The binder covers a surface on the N-terminal RCK domain of CASTOR, a probable ion channel from rice (Oryza sativa subsp. japonica). There, an exposed strand edge runs beside a hydrophobic patch bordered by charged residues. All structures and binding outcomes described here are computed predictions, not laboratory measurements.

Target sequence: PERILFCGWRRDMEDMIMVLDAFLAPGSELWMFNDVPEMDRERKLIDGGLDFSRLENITLVHREGNAVIRRHLESLPLESFDSILILADESVEDSAIQADSRSLATLLLIRDIQAKRLPFREAMVSHVTRGSFCEGSWIGEMQQASDKSVIISEILDPRTKNLLSVSKISDYVL

Starting minibinder, 71 residues: MSELEKFEEIKRALKNGEDLELKANFAEGIALLLSAQRELREDDDDDDKVSQIFIVVNPDDPNEVTIVIER

Here is the predicted structure of the unmutated complex.
């Protein structure tokens, strides 16, 4: 089973949910993190054609928040997701500049949060190892989370991709 | 290009740290990326390649995307 995080409410979410249900193992979780009120989400999905009785493998986990606010992202167990998808929210899809700006902000925030948690975890492992008291399964979970997480970003303007690539090189290589 | 061929191209790019641009349907692209990442996650000898993964939407058809993998 896998745990997947979706940031943003993309148009046609119901289609993506059905595709993921077909490809993910039973017991997999799809975390839907966006600012759509939870009371509205079931109706939106039903109106788009989703039949909840046909979901065989995934469980939908609803979280309400704003992906460009660090404290909201920090409320999520970001280190536990196998994949994180940053989607163009339907509220801004008509403006590629706004959608891509939000996606970039979310991407950089998630990477920063992950980077700060990774050094803390390595220090914890080092302290346990020095004490000659080390739990192998805990170490394995930490390495698996840090080594396996991938972030996939939806981009509406191809030129934004070029800016992200240059920015990443400048931020990490220099 | 068949779905299997797209899957193999994505796996190769992620495993080898190679650049790739590949046209797909949005839902198809998500499924292919997640499936390829799942297989690579189980591979012991490919953990030092870091790639950026983007899905770039065709402005003329929001369901047509280009999967972009960059080192």
């Amino acid at each position: 089973p896998e745990r997947i995080l979706f940031c943003g409410w993309r148009r046609d979410m119901e289609d993506m949910i059905m595709v993921l249900d077909a490809f993910l193992a039973p017991g997999s979780e799809l975390w839907m993190f966006n600012d759509v009120p939870e009371m509205d989400r079931e109706r939106k999905l039903i109106d788009g054609g989703l039949d909840f009785s046909r979901l065989e493998n995934i469980t939908l986990v609803h979280r309400e928040g704003n992906a460009v606010i660090r404290r909201h992202l920090e409320s999520l167990p970001l280190e536990s997701f196998d994949s994180i998808l940053i989607l163009a929210d339907e509220s801004v899809e008509d403006s590629a500049i706004q959608a891509d700006s939000r996606s970039l902000a979310t991407l950089l925030l998630i990477r920063d949060i992950q980077a700060k948690r990774l050094p803390f975890r390595e220090a914890m492992v080092s302290h346990v190892t020095r004490g000659s008291f080390c739990e192998g399964s805990w170490i394995g979970e930490m390495q698996q989370a840090s080594d396996k997480s991938v972030i996939i970003s939806e981009i509406l303007d191809p030129r934004t991709k070029n800016l992200l690539s240059v920015s990443k090189i400048s931020d990490y290589v220099l | 290009m068949s779905e299997l061929e797209k899957f193999e191209e994505i796996k190769r790019a992620l495993k080898n740290g190679e650049d790739l641009e590949l046209k797909a349907n949005f839902a198809e692209g998500i499924a292919l990326l997640l499936s390829a990442q799942r297989e690579l996650r189980e591979d012991d000898d490919d953990d030092d390649k870091v790639s950026q993964i983007f899905i770039v939407v065709n402005p003329d058809d929001p369901n047509e995307v280009t999967i972009v993998i960059e080192r």

The binder's second strand pairs with the exposed edge, its I53, V57 and I55 forming backbone hydrogen bonds to target S153 and I155. Its second helix lays F26, A27, I30 and L33 against target M16, V19, L85 and I152, respectively. Farther along that helix, R38 and R41 form salt bridges with target E2, and R41 also pairs with target D82. Each candidate is made from the baseline, the best design so far, and compared with it.

The first candidate, Q52E+I53Y, alters the second strand, where Q52 grazes target L107, R111 and K168, and I53 rests on target V150 and I152. It ranks about the same and is set aside. E52 forms salt bridges with target R111 and K168, and Y53 adds a backbone hydrogen bond to target I151. Binder R41 loses its bridge to target D82, however, so gains and losses may cancel.

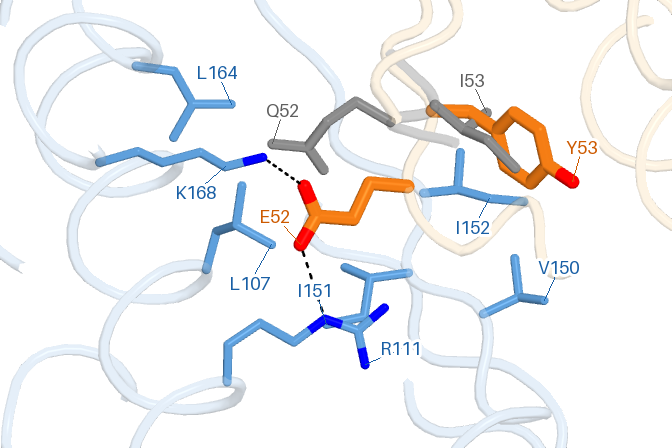
Q52E+I53Y near target L107, R111, V150, I152 and K168, with old side chains gray, new ones orange and target residues blue. Only one of the repeated predictions is pictured each time, with dashes for its possible hydrogen bonds; the text goes by what most predictions agree on, which may be fewer bonds.

D46H+E70Q changes two loop residues. D46 has no lasting contact with the target, while E70 forms a salt bridge with target K161 and a hydrogen bond with target S165. The pair is predicted to improve binding slightly and becomes the baseline. H46 stays free of the target, and Q70 lies against target K161, hydrogen bonding to its backbone. Binder Q37 also gains a bond to the backbone of target D82. These contacts may compensate for the lost salt bridge, but neither mutation can be credited alone.

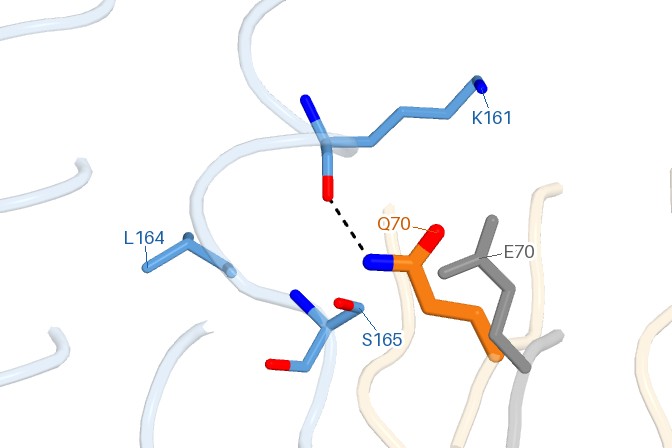
E70Q beside target K161, L164 and S165.

D44L+V50F replaces two loop residues that have no settled partner on the target. Predicted binding is essentially unchanged, and the baseline stays. L44 reaches target D147 and K148, while F50 only brushes its surroundings, including target R111 and V166. Contacts from a presumably flexible loop may be worth little.

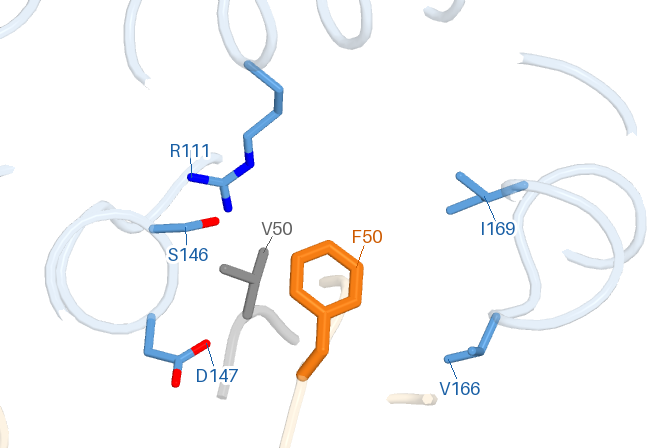
V50F with target R111, S146, D147, V166 and I169.

L34T shortens a side chain of the second helix that leans on target F23. It is expected neither to help nor to hurt, and is not kept. T34 makes only glancing contact with target L20 and S83, but binder I30 now meets target L20 and binder A31 meets target F23. These neighbors probably make up for the missing leucine.

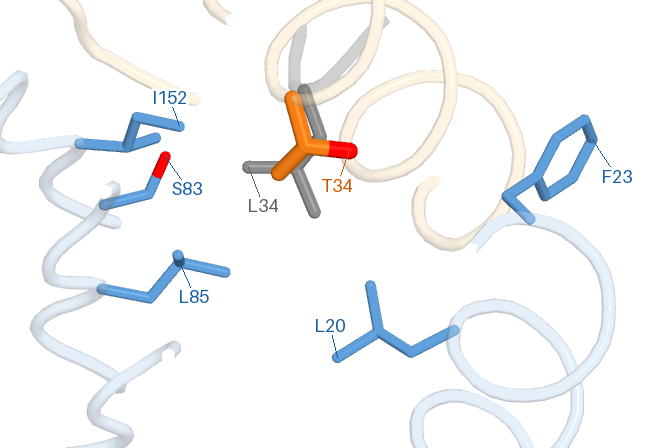
L34T among target L20, F23, S83, L85 and I152.

I53W+V57F puts aromatic rings on the second strand, where I53 touches target V150 and I152, and V57 touches target E154 and L156. This candidate is predicted to bind far more weakly and is dropped. The backbone pairing survives, but F57 loses target E154, and binder L34, S35 and R38 lose contact with target F23. Two bulky rings may disturb how the strand and helix sit together, although the contacts do not clearly explain so large a loss or single out either mutation.

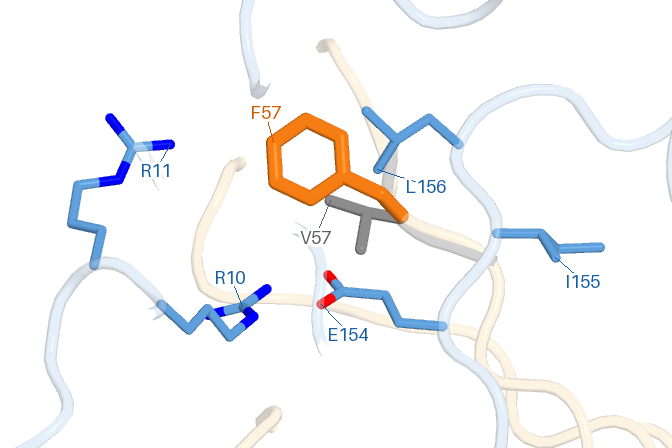
V57F near target R10, R11, E154, I155 and L156.

In E3L+L33I+Q52N, the original E3 lies in the first helix, out of regular contact, while L33 touches target I152 and Q52 touches target L164. The candidate ranks level with the baseline, which stands. I33 preserves the hydrophobic contact, and N52 adds a hydrogen bond to target R111. That gain may be offset elsewhere, since binder Q70 loses its bond to target K161 and binder L34 leaves target F23.

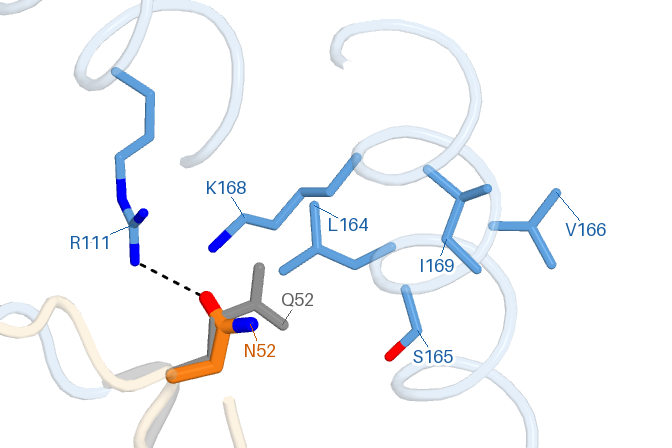
Q52N with target R111, L164, S165 and K168.

Q37V+D44T changes a free loop residue, D44, together with Q37, which rests on target V150 and hydrogen bonds to the backbone of target D82. No real change in binding is predicted, so neither mutation is kept. V37 still touches target V150, and T44 remains free. Valine cannot make the side-chain hydrogen bond, but binder R41 now bonds to the same target residue, perhaps standing in for it.

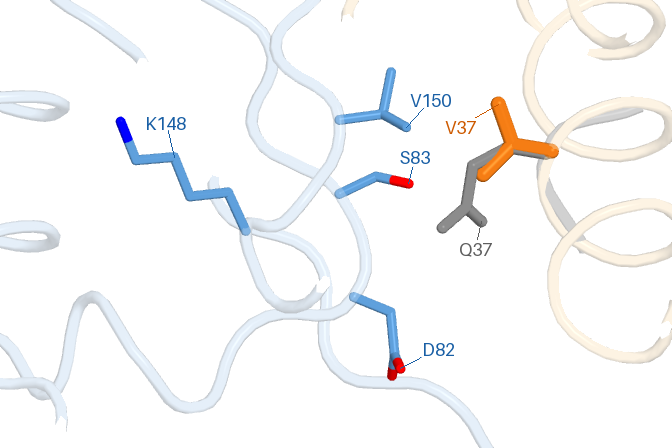
Q37V beside target D82, S83, K148 and V150.

R38L replaces a helix arginine that forms a salt bridge with target E2 and lies against target F23. The mutation is predicted to impair binding, and R38 stays. Leucine still touches target E2 but cannot pair with its charge. Because this is a single mutation, it gives good reason to infer that the salt bridge matters.

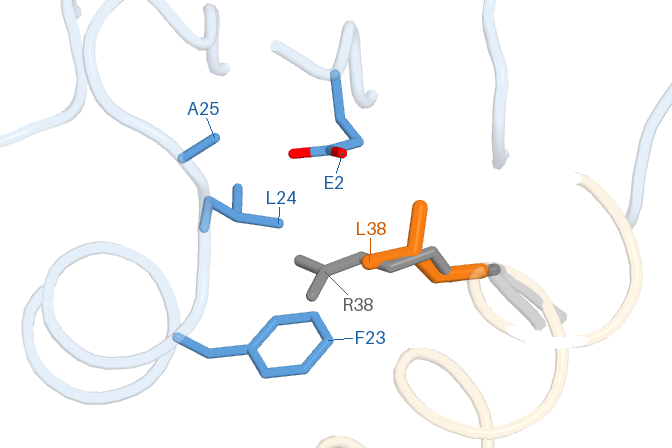
R38L with target E2, F23, L24 and A25.

E28M+Q37L+Q52N spans the second helix and second strand. E28 has no regular partner, Q37 contacts target V150 and the backbone of target D82, and Q52 touches target L164. The candidate is predicted to bind more tightly, and all three mutations enter the baseline. M28 settles against target F23, L37 keeps the contact with target V150, and N52 hydrogen bonds to target R111. Binder M28 and A31 now cover target F23 in place of L34, S35 and R38, while binder L34 meets target L20 and binder A27 meets target M16. A better fit of the helix to the hydrophobic patch is a plausible cause. No mutation is isolated, though, and Q52N has already appeared in a neutral candidate.

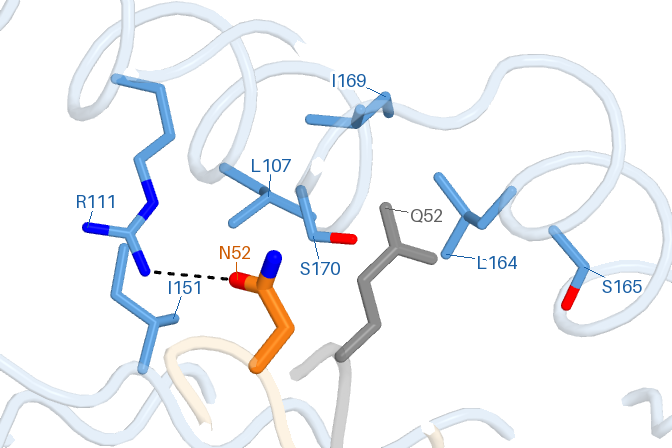
Q52N among target L107, R111, I151 and L164.

I55V trims a strand residue whose side chain touches target I152 and whose backbone pairs with target S153 and I155. It ranks slightly better and is carried forward. V55 keeps the backbone bonds and gives up the side-chain contact. Valine suits a strand well, and its smaller size may ease the fit, but no new contact accounts for the gain.

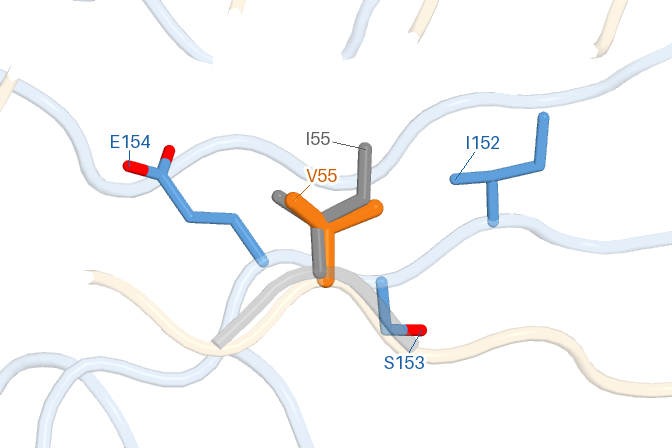
Binder I55V opposite target I152, S153 and E154.

E3L+S51G+N52Q combines a change at the noncontacting E3 with two at the entrance to the second strand. The backbone of S51 hydrogen bonds to target R111 and I151, and N52 also bonds to target R111. Predicted binding stays about level, and the baseline is retained. Those bonds disappear, as does the one between binder I53 and target I151. New contacts, including binder V50 with target V150 and binder F54 with target K161, may balance them.

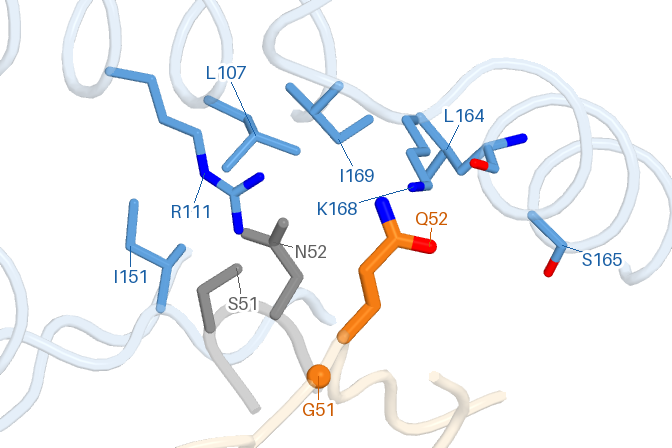
S51G+N52Q near target R111, I151, L164 and K168.

L33E+F54Y alters L33, which sits on target I152, and F54, which lies across target S153, I155 and L164. The pair is expected to hurt slightly and is discarded. Y54 keeps those neighbors and adds target L107, whereas E33 scarcely reaches target I152. Binder V57 also loses its packing against target E154 and L156. A carboxylate beside a hydrophobic surface is a likely cost, though the tyrosine may contribute.

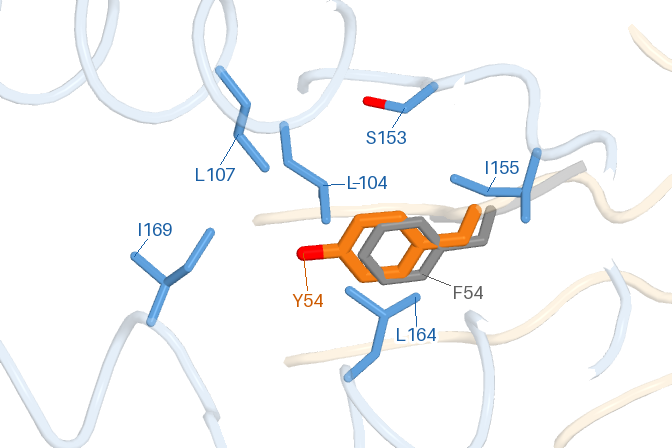
F54Y with target L107, S153, I155 and L164.

K49N removes a loop lysine that forms a salt bridge with target D147. The ranking hardly moves, and K49 remains. N49 finds no lasting partner, while binder N63 gains a hydrogen bond to target R11 and binder F54 reaches target K161. Either these compensate, or this loop salt bridge contributes little.

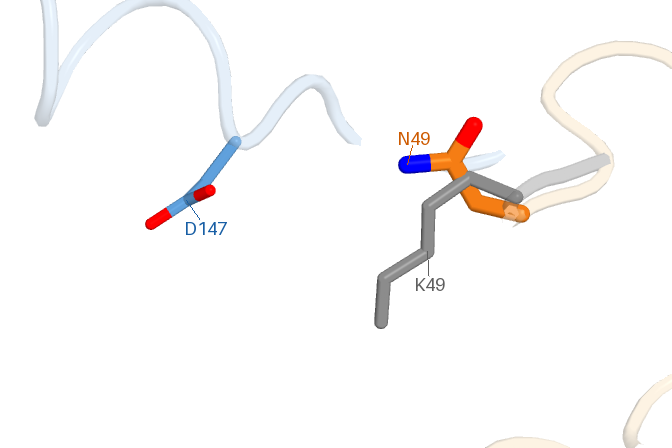
K49N beside target D147.

S51G+N52Q, this time without E3L, again replaces the residues that hydrogen bond to target R111 and I151. It is predicted to bind about as well as the baseline and is not adopted. The bonds are lost again, Q52 rests on target K168, and binder V50 meets target V150. This end of the strand seems able to rearrange at little cost.

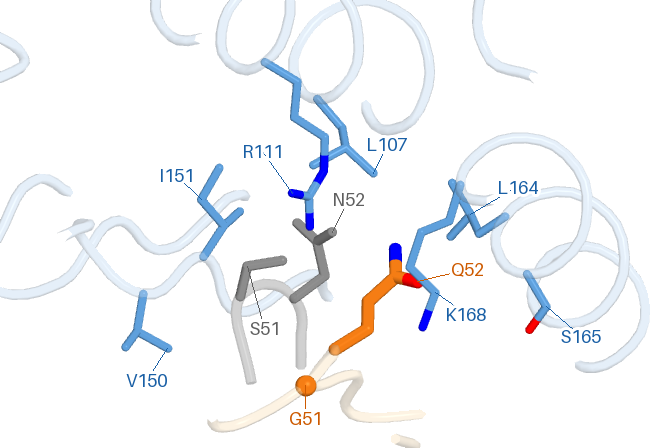
S51G+N52Q among target R111, V150, I151 and K168.

D47N+V57R changes the unengaged loop residue D47 along with V57, which touches target E154 and L156 and pairs with the backbone of target I155. The candidate ranks about the same, leaving the baseline in place. N47 stays free, while R57 keeps the backbone bond and forms salt bridges with target E93 and E154. It also approaches target R10 and R11, whose repulsion may cancel the attraction.

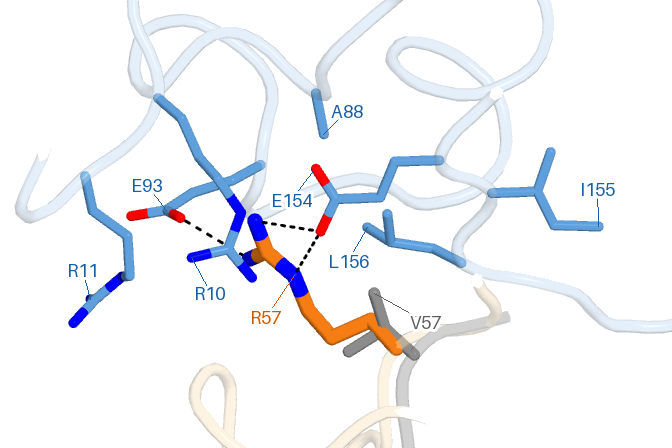
V57R with target R10, R11, E93, E154 and L156.

The best design overall carries E28M+Q37L+D46H+Q52N+I55V+E70Q. It ranks far better than the starting design, and its interface is predicted with confidence.

Final sequence: MSELEKFEEIKRALKNGEDLELKANFAMGIALLLSALRELREDDDHDDKVSNIFVVVNPDDPNEVTIVIQR

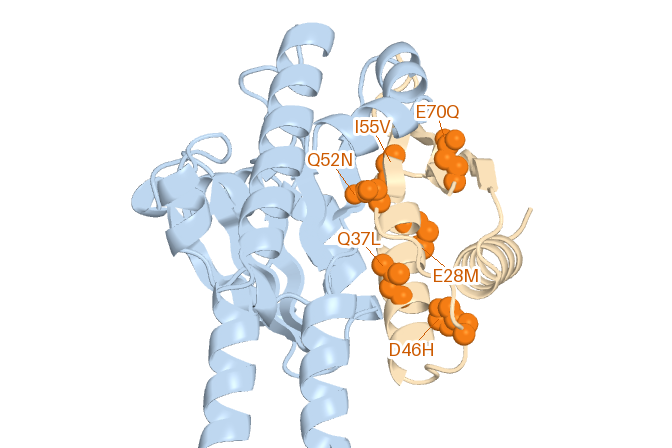
The final complex, with the target pale blue, the binder pale orange and side chains that differ from the start as orange spheres.

Against this target, the predictions favor a binder strand at positions 53 to 57 whose backbone pairs with target I151, S153 and I155. Compact, branched side chains suit binder positions 53, 55 and 57, with valine slightly preferred at 55, while F54 covers target I155 and L164. On the helix, they favor nonpolar residues such as M28, I30, L33 and L37 facing target F23, L85, I152 and V150, respectively, although M28 and L37 are supported as improvements only together with N52. Arginine is favored at binder position 38, sharing target E2 with binder R41.

The predictions argue against leucine at binder position 38, against tryptophan at 53 combined with phenylalanine at 57 and, more mildly, against glutamate at 33 combined with tyrosine at 54. Extra loop contacts and new salt bridges at the ends of the strand bring no clear predicted gain, so each added contact has to be weighed against what changes around it.